# Design review: a nanobody against a bacterial DUF985 domain-containing protein

Target, a bacterial DUF985 domain-containing protein: MDTKEDIIKKLGLLPLPGEGGYYRETYRSGATVDAKSVGIDAEGRRSVGTAIFYLVGPDEFSALHRLKTDELFHFYAGDPVEMLQISEDGTVKKVLLGPDVLSGHEPQVLVQAGVWQGTRLQGRGSWALLGTTMAPGFEFSDFELGARKALTARYPKLTADIERFTRSE

Starting nanobody, numbered sequentially along the chain: EVQLVESGGGLVQPGGSLRLSCAASGFTDDPLEDSWVRQAPGKGLEWIGRIWPGGTTDYNPSLKSLVTISRDNSKNTLYLQMNSLRAEDTATYYCARLVFGDGKFGKIWGQGTTVTVSS

Structure prediction before any mutation:
């Protein structure tokens, strides 16, 4: 049985501050575009695309955060993952990422720019290895971590969901 | 309170070598991504490379044969070794450190150190 620690070591994964989990960027296109010319509300240029590995275990989760560009999730290995998406208007989408497409898992999921997103292992899973691709590519300046207090104040009917996907302040 | 200070710049002849230092102070967390960037007179910023917490480095492909980035965590100092310098390497050299706070990532920049490559 592979362990989370074995995967971290093999793939050279790093802890991800704020969000949680472990990641490594594996691809960054050399081609760039001006962010505003492709509709991103940000200064500067963005790579045409980027890709990462992302690993989550039972003792952490990807806390609710939002990005300025679209992110496509890919399930690679391990146990299924719950995903929560909260749109700006409060609309909720819940997805189960996993490999078993015939049992209702989704192996590939889009999170649109500006949507609050969080992920965690389903139930008693041991680990999940995901990939994400972004086009335009990821920049740290595009990342915003959701604060529990602010999110529950804005979406009070979603308090229980938000608390499962945020850390106490 | 947190601060990055570059040093080691100056005048060097073509073909020479130079090692720049970036001293970090006031940071309470272990370093994340640290990087070097340069700006030649009248030009935009040019990314040189970065070093990750485990010591892995990534370089601008056009510069990778000429530069080496290292970090001594016991001295809180980032280094840039440059070899076979040419007049086009004349620039102000900056170090930067990735930080996380108030739910966002950002970079702390040094003030820069000037390297002039001239006969």
């Amino acid at each position: 049985m592979d362990t989370k620690e074995d995967i971290i070591k093999k793939l050279g994964l790093l802890p991800l501050p704020g969000e949680g989990g472990y990641y490594r960027e594996t691809y960054r296109s050399g081609a760039t575009v001006d962010a505003k010319s492709v509709g991103i509300d940000a200064e500067g240029r963005r790579s045409v695309g980027t890709a990462i590995f992302y690993l989550v275990g039972p003792d952490e989760f990807s806390a609710l955060h939002r990005l300025k560009t679209d992110e496509l999730f890919h399930f690679y290995a391990g146990d299924p993952v719950e995903m929560l998406q909260i749109s700006e208007d409060g609309t909720v989408k819940k997805v189960l990422l996993g490999p078993d497409v015939l049992s209702g898992h989704e192996p590939q999921v889009l999170v649109q720019a500006g949507v609050w997103q969080g992920t965690r292992l389903q139930g008693r899973g041991s680990w999940a290895l995901l990939g994400t691709t972004m086009a335009p590519g990821f920049e740290f300046s595009d990342f915003e971590l959701g604060a529990r207090k602010a999110l529950t104040a804005r979406y009070p009917k979603l308090t229980a969901d938000i608390e499962r996907f945020t850390r106490s302040e | 309170e947190v601060q990055l200070v570059e040093s080691g710049g100056g005048l060097v002849q073509p073909g020479g070598s130079l090692r720049l230092s970036c001293a970090a102070s006031g940071f309470t967390d272990d370093p994340l991504e640290d990087s070097w960037v340069r700006q030649a007179p009248g030009k935009g910023l040019e990314w040189i490379g970065r070093i990750w917490p485990g010591g892995t480095t990534d370089y601008n492909p056009s510069l990778k044969s000429l530069v080496t980035i290292s970090r001594d965590n016991s001295k809180n100092t980032l280094y840039l070794q440059m070899n076979s310098l040419r007049a086009e390497d004349t620039a102000t050299y900056y170090c930067a450190r990735l930080v996380f706070g108030d739910g966002k990532f950002g970079k702390i920049w040094g003030q820069g150190t000037t390297v002039t490559v001239s006969s």

Nothing was measured; all structures and effects on binding were computed.

## Gly54→Phe + Gly103→Tyr

When Gly54→Phe + Gly103→Tyr was introduced, the predicted complex was far tighter. In the binder's CDR2, Gly54 had made no consistent contact, whereas Phe54 lay against target Leu14, Tyr23 and Arg24. In CDR3, Tyr103 kept the glycine's backbone hydrogen bond to target Leu145 and added packing against Leu145, Ala147 and Glu169. The rings plausibly covered surface the glycines had left bare, though neither swap was made alone. This candidate became the parent sequence.

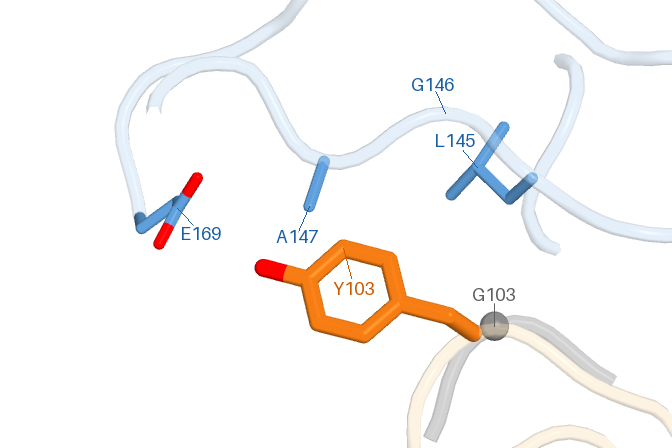
Gly103→Tyr, with the old residue gray, the new side chain orange and target Leu145, Gly146, Ala147 and Glu169 blue. Throughout, dashed lines are the polar contacts of just the one model drawn; the text follows the consensus of the predictions, so the two can differ.

## Leu98→Pro + Phe105→Leu

In the Leu98→Pro + Phe105→Leu candidate, predicted recognition of the target was far poorer than in the parent sequence. Both original CDR3 residues had touched target Phe140, and binder Phe105 also reached target Phe143. The candidate could not be placed reliably and was dropped. Proline may have distorted the loop, or losing the ring may have left a gap.

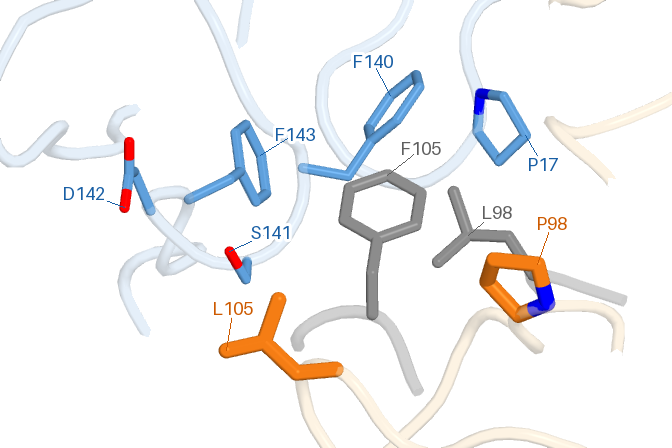
Leu98→Pro + Phe105→Leu laid onto the parent pose, near target Pro17, Phe140 and Phe143.

## Phe54→Asp

Phe54→Asp was a probable wash for predicted binding. Aspartate still touched target Leu14, lost Tyr23 and formed a salt bridge with Arg24, perhaps offsetting the missing ring. Binder Arg50 also switched its salt bridge from target Glu139 to Glu25, and binder Trp52 traded target Phe140 for Leu14. The parent sequence kept Phe54.

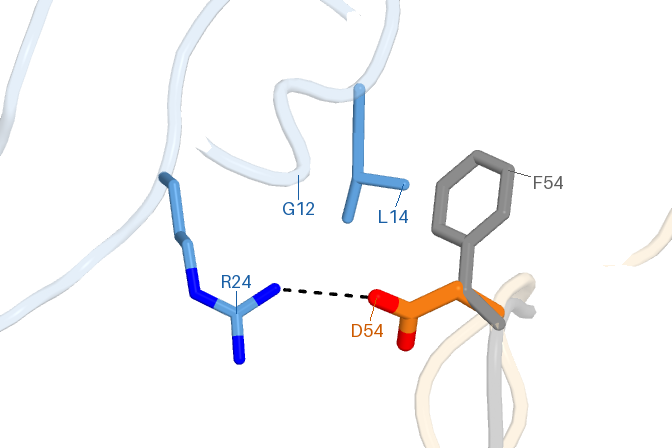
Phe54→Asp near target Gly12, Leu14 and Arg24, with the parent laid onto the new pose.

## Leu32→Ala

Per the model, binding after Leu32→Ala fell far below that of the parent sequence. Leu32, in the binder's CDR1, had nestled against target Pro17, Tyr23 and Phe140. Alanine gave no dependable pose, probably because a methyl group could not span this hydrophobic patch. Leucine stayed.

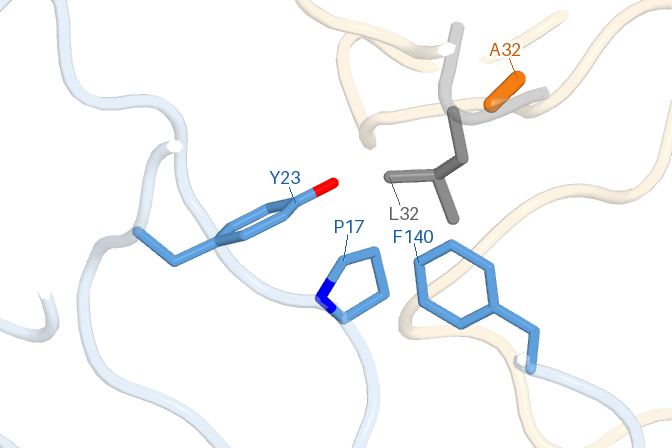
Leu32→Ala laid onto the parent pose, near target Pro17, Tyr23 and Phe140.

## Phe100→Met

Phe100→Met registered as a large predicted regression from the parent sequence. At this CDR3 position, methionine met the same target residues as phenylalanine: Pro17, Gly18, Phe143 and Leu145. The contacts therefore did not explain the loss, although a rigid, flat ring may have fitted better than a flexible chain. The swap was discarded.

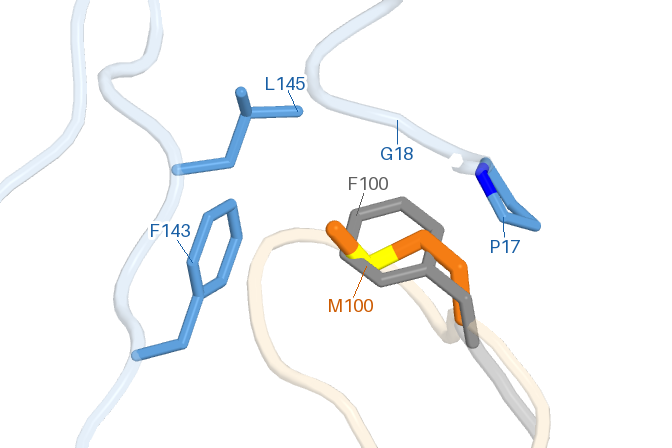
Phe100→Met among target Pro17, Gly18, Phe143 and Leu145.

## Phe105→Tyr

The computed verdict on Phe105→Tyr was that binding worsened greatly. Binder Phe105 had rested against target Phe140 and Phe143, but the candidate's placement was uncertain. The added hydroxyl may have been crowded, or costly to bury among nonpolar rings. The parent sequence stood.

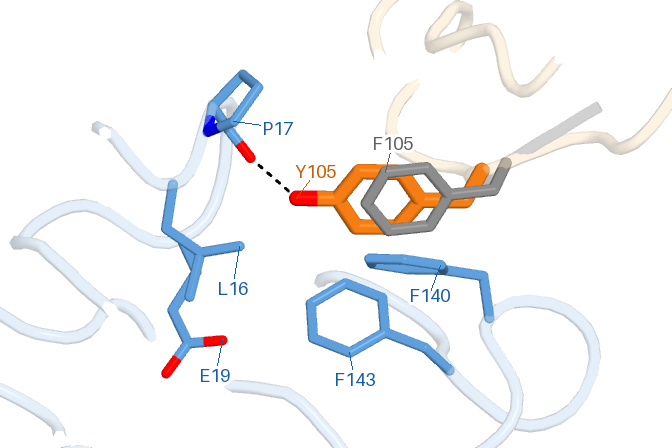
Phe105→Tyr beside target Pro17, Glu19, Phe140 and Phe143.

## Tyr103→Pro

With Tyr103→Pro, the modelled complex was far weaker. Binder Tyr103 had combined side-chain packing with a backbone hydrogen bond to target Leu145, a strand residue. Proline lacks both the aromatic ring and a backbone NH, so it may have disrupted both interactions, but no trustworthy pose emerged to show this. Tyrosine was retained.

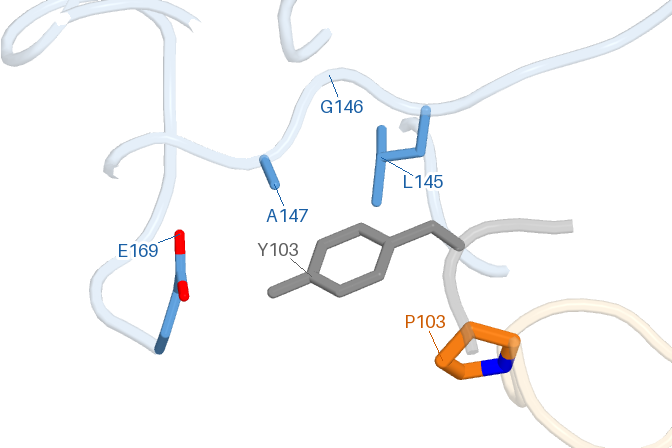
Tyr103→Pro laid onto the parent pose, near target Leu145, Ala147 and Glu169.

## Glu33→Gly + Tyr103→Phe

The Glu33→Gly + Tyr103→Phe candidate was predicted to recognize the target far less well than the parent sequence. Binder Glu33, in CDR1, had sat near the similarly charged target Glu139, yet removing its side chain along with the binder's Tyr103 hydroxyl left no convincing pose. Glycine may have loosened CDR1, or the hydroxyl may have mattered near target Glu169. Neither swap was kept.

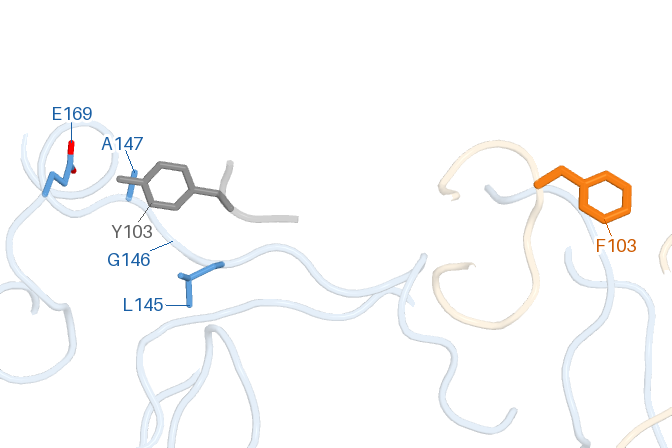
Tyr103→Phe laid onto the parent pose, near target Leu145, Ala147 and Glu169.

## Phe100→Thr

Phe100→Thr was a probable severe impairment in the model. The binder's ring had bridged target Pro17 and Gly18 on one side and Phe143 and Leu145 on the other. Short, polar threonine yielded no reliable complex and was rejected. Together with methionine, it suggested that this site needed the ring's size and shape.

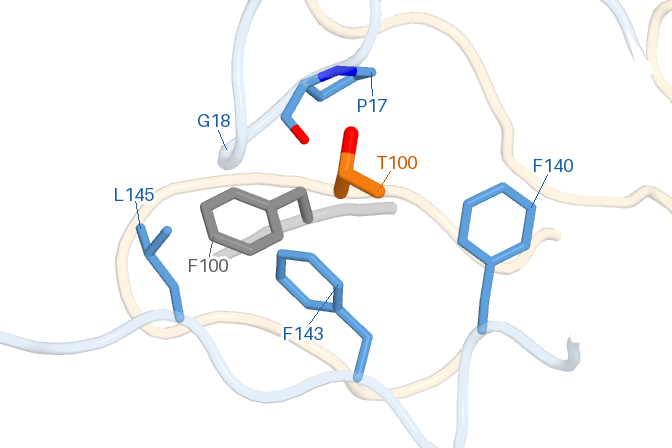
Phe100→Thr laid onto the parent pose, near target Pro17, Gly18, Phe143 and Leu145.

## Arg50→His + Tyr103→Phe

Modelled binding after Arg50→His + Tyr103→Phe moved sharply downward. Binder Arg50, in CDR2, had formed a salt bridge with target Glu139 despite lying near target Arg28. Shorter, mostly neutral histidine was unlikely to preserve that bridge. However, the pose was unresolved and binder Tyr103 had also lost its hydroxyl, so the cause stayed open. Both swaps were dropped.

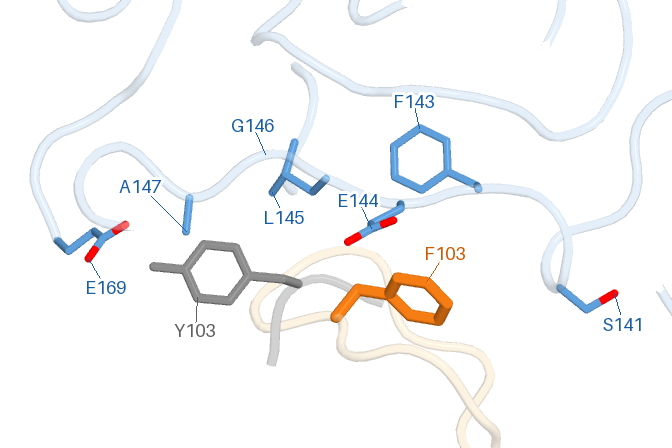
Tyr103→Phe near target Phe143, Leu145, Ala147 and Glu169.

## Leu32→Asp

Leu32→Asp marked a steep predicted regression from the parent sequence. It put a charge where leucine had met target Pro17, Tyr23 and Phe140, and no credible pose resulted. That patch probably offered a carboxylate little in return for shedding its water. Leucine remained.

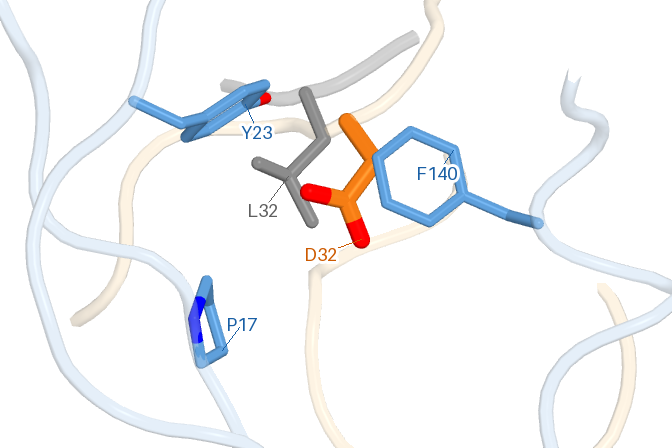
Leu32→Asp laid onto the parent pose, near target Pro17, Tyr23 and Phe140.

## Leu32→Phe + Phe54→Tyr

For Leu32→Phe + Phe54→Tyr, the verdict was much worse predicted binding. Binder Leu32 and Phe54 had both touched target Tyr23, while their replacements could not be located with confidence. A ring at binder position 32 may have been too bulky, though the new hydroxyl at 54 could also have contributed. The pair was set aside.

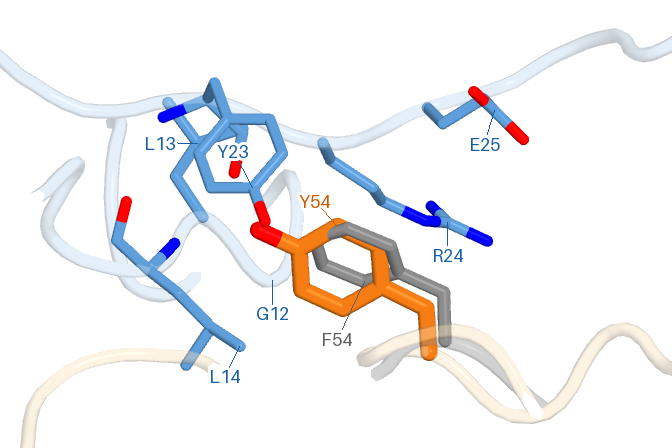
Phe54→Tyr laid onto the parent pose, near target Leu14, Tyr23 and Arg24.

## Lys104→Trp + Phe105→Leu

When Lys104→Trp + Phe105→Leu was introduced, the computed complex was much weaker. In CDR3, binder Lys104 had leaned on target Glu144, and binder Phe105 on target Phe140 and Phe143. The new arrangement was uncertain. Losing either a positive charge beside an acid or a ring among rings could have hurt, and neither swap went forward.

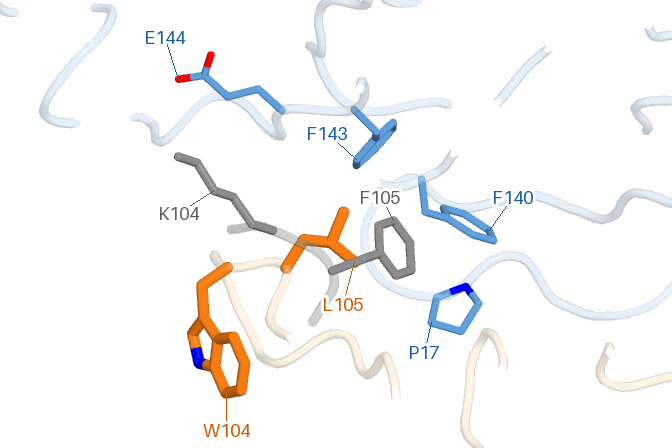
Lys104→Trp + Phe105→Leu near target Pro17, Phe140, Phe143 and Glu144.

## Leu32→Asp + Phe54→Asp

In the Leu32→Asp + Phe54→Asp candidate, expected recognition was far poorer than in the parent sequence. Hydrophobic side chains flanking target Tyr23 became acids, and no dependable pose remained. Alone, the swap at binder position 54 had been tolerated and the one at 32 had not, making Asp32 the likely cause. The candidate was discarded.

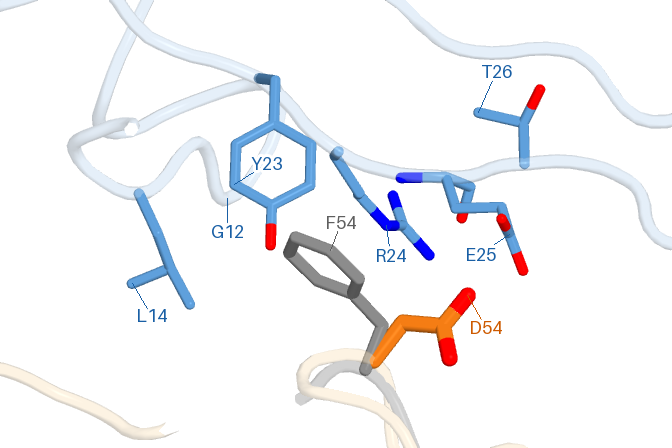
Phe54→Asp laid onto the parent pose, near target Leu14, Tyr23 and Arg24.

## Leu98→Val

Leu98→Val was a probable major impairment to predicted binding. Valine still touched target Phe140, but the salt bridge from binder Arg50 to target Glu139 disappeared. The shorter, beta-branched side chain may have changed how the nanobody was seated. The parent sequence kept leucine.

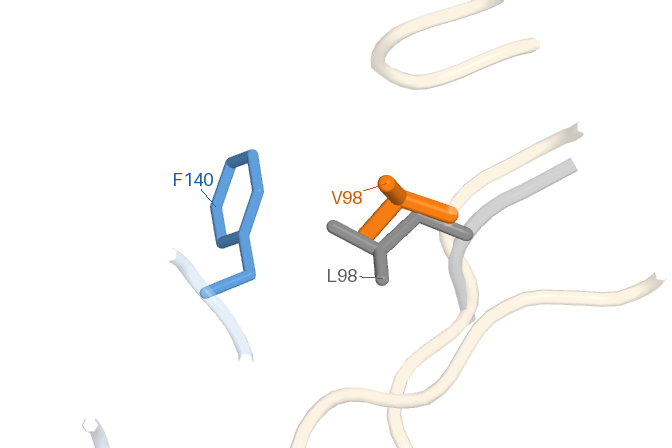
Leu98→Val beside target Phe140.

## Trp52→Phe

Per the model, binding after Trp52→Phe moved upward relative to the parent sequence. Binder Trp52, in CDR2, had contacted target Arg28, Glu139 and Phe140, whereas phenylalanine kept only Arg28. The contacts did not explain the gain, though the smaller ring may have been easier to accommodate. This candidate became the parent sequence.

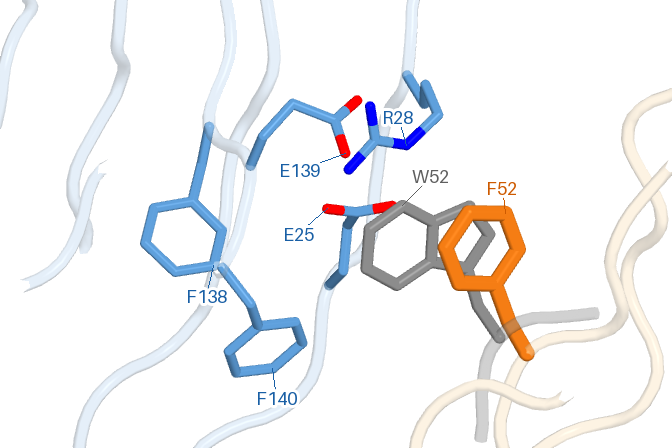
Trp52→Phe near target Arg28, Glu139 and Phe140.

## Arg50→Gln

Arg50→Gln came out as a predicted regression from the new parent sequence. Glutamine made no lasting contact, giving up the salt bridge to target Glu139 while removing a positive charge near target Arg28. Binder Glu33 gained packing against target Phe140, but the lost bridge apparently mattered more. Arginine was retained.

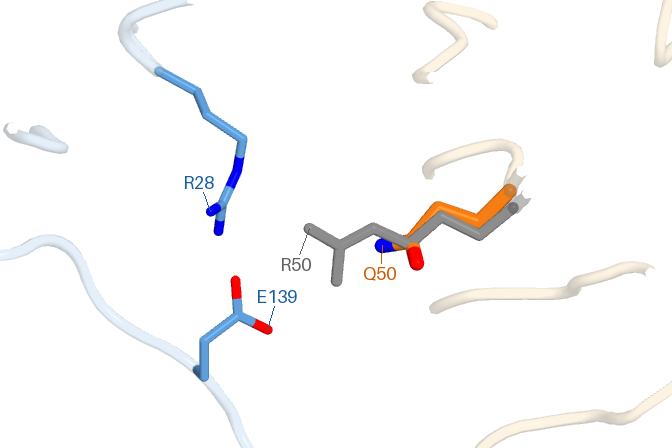
Arg50→Gln near target Arg28 and Glu139.

## Trp52→Phe + Gly54→Phe + Gly103→Tyr: the resulting design

The best design carried these three swaps, had a confidently modelled interface and was predicted to bind far better than the starting nanobody.

Final sequence: EVQLVESGGGLVQPGGSLRLSCAASGFTDDPLEDSWVRQAPGKGLEWIGRIFPFGTTDYNPSLKSLVTISRDNSKNTLYLQMNSLRAEDTATYYCARLVFGDYKFGKIWGQGTTVTVSS

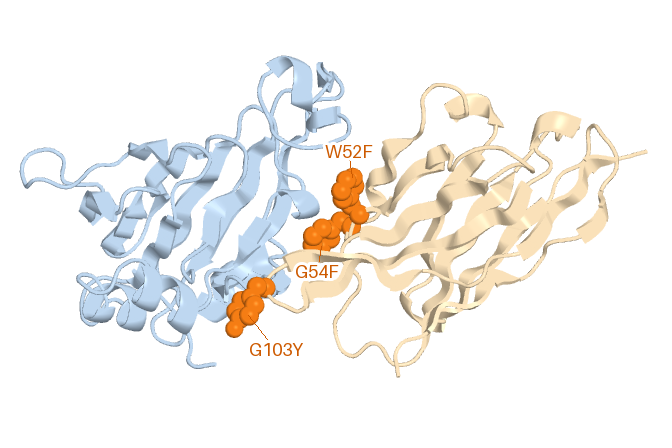
The final complex, with the target pale blue, the binder pale orange and the side chains changed from the start as orange spheres.

## What this target wanted from a binder

The predictions favored a closely fitted hydrophobic core, with binder Leu32, Leu98, Phe100 and Phe105 covering target Pro17, Phe140, Phe143 and Leu145. They argued against shrinking or charging binder position 32, shortening 98, removing the ring at 100 or adding a hydroxyl at 105.

At binder position 103, they favored tyrosine, with its backbone bonded to target Leu145 and its side chain reaching Ala147. Proline was one to avoid, while phenylalanine appeared only in poorly rated pairs and could not be judged alone.

In the binder's CDR2, Pro53 touched target Leu14 but was never varied. Binder position 54 accepted either phenylalanine packing against target Arg24 or aspartate pairing with it. The predictions preferred phenylalanine to tryptophan at binder position 52, beside target Arg28, and favored a long, positive arginine at 50 to reach target Glu139.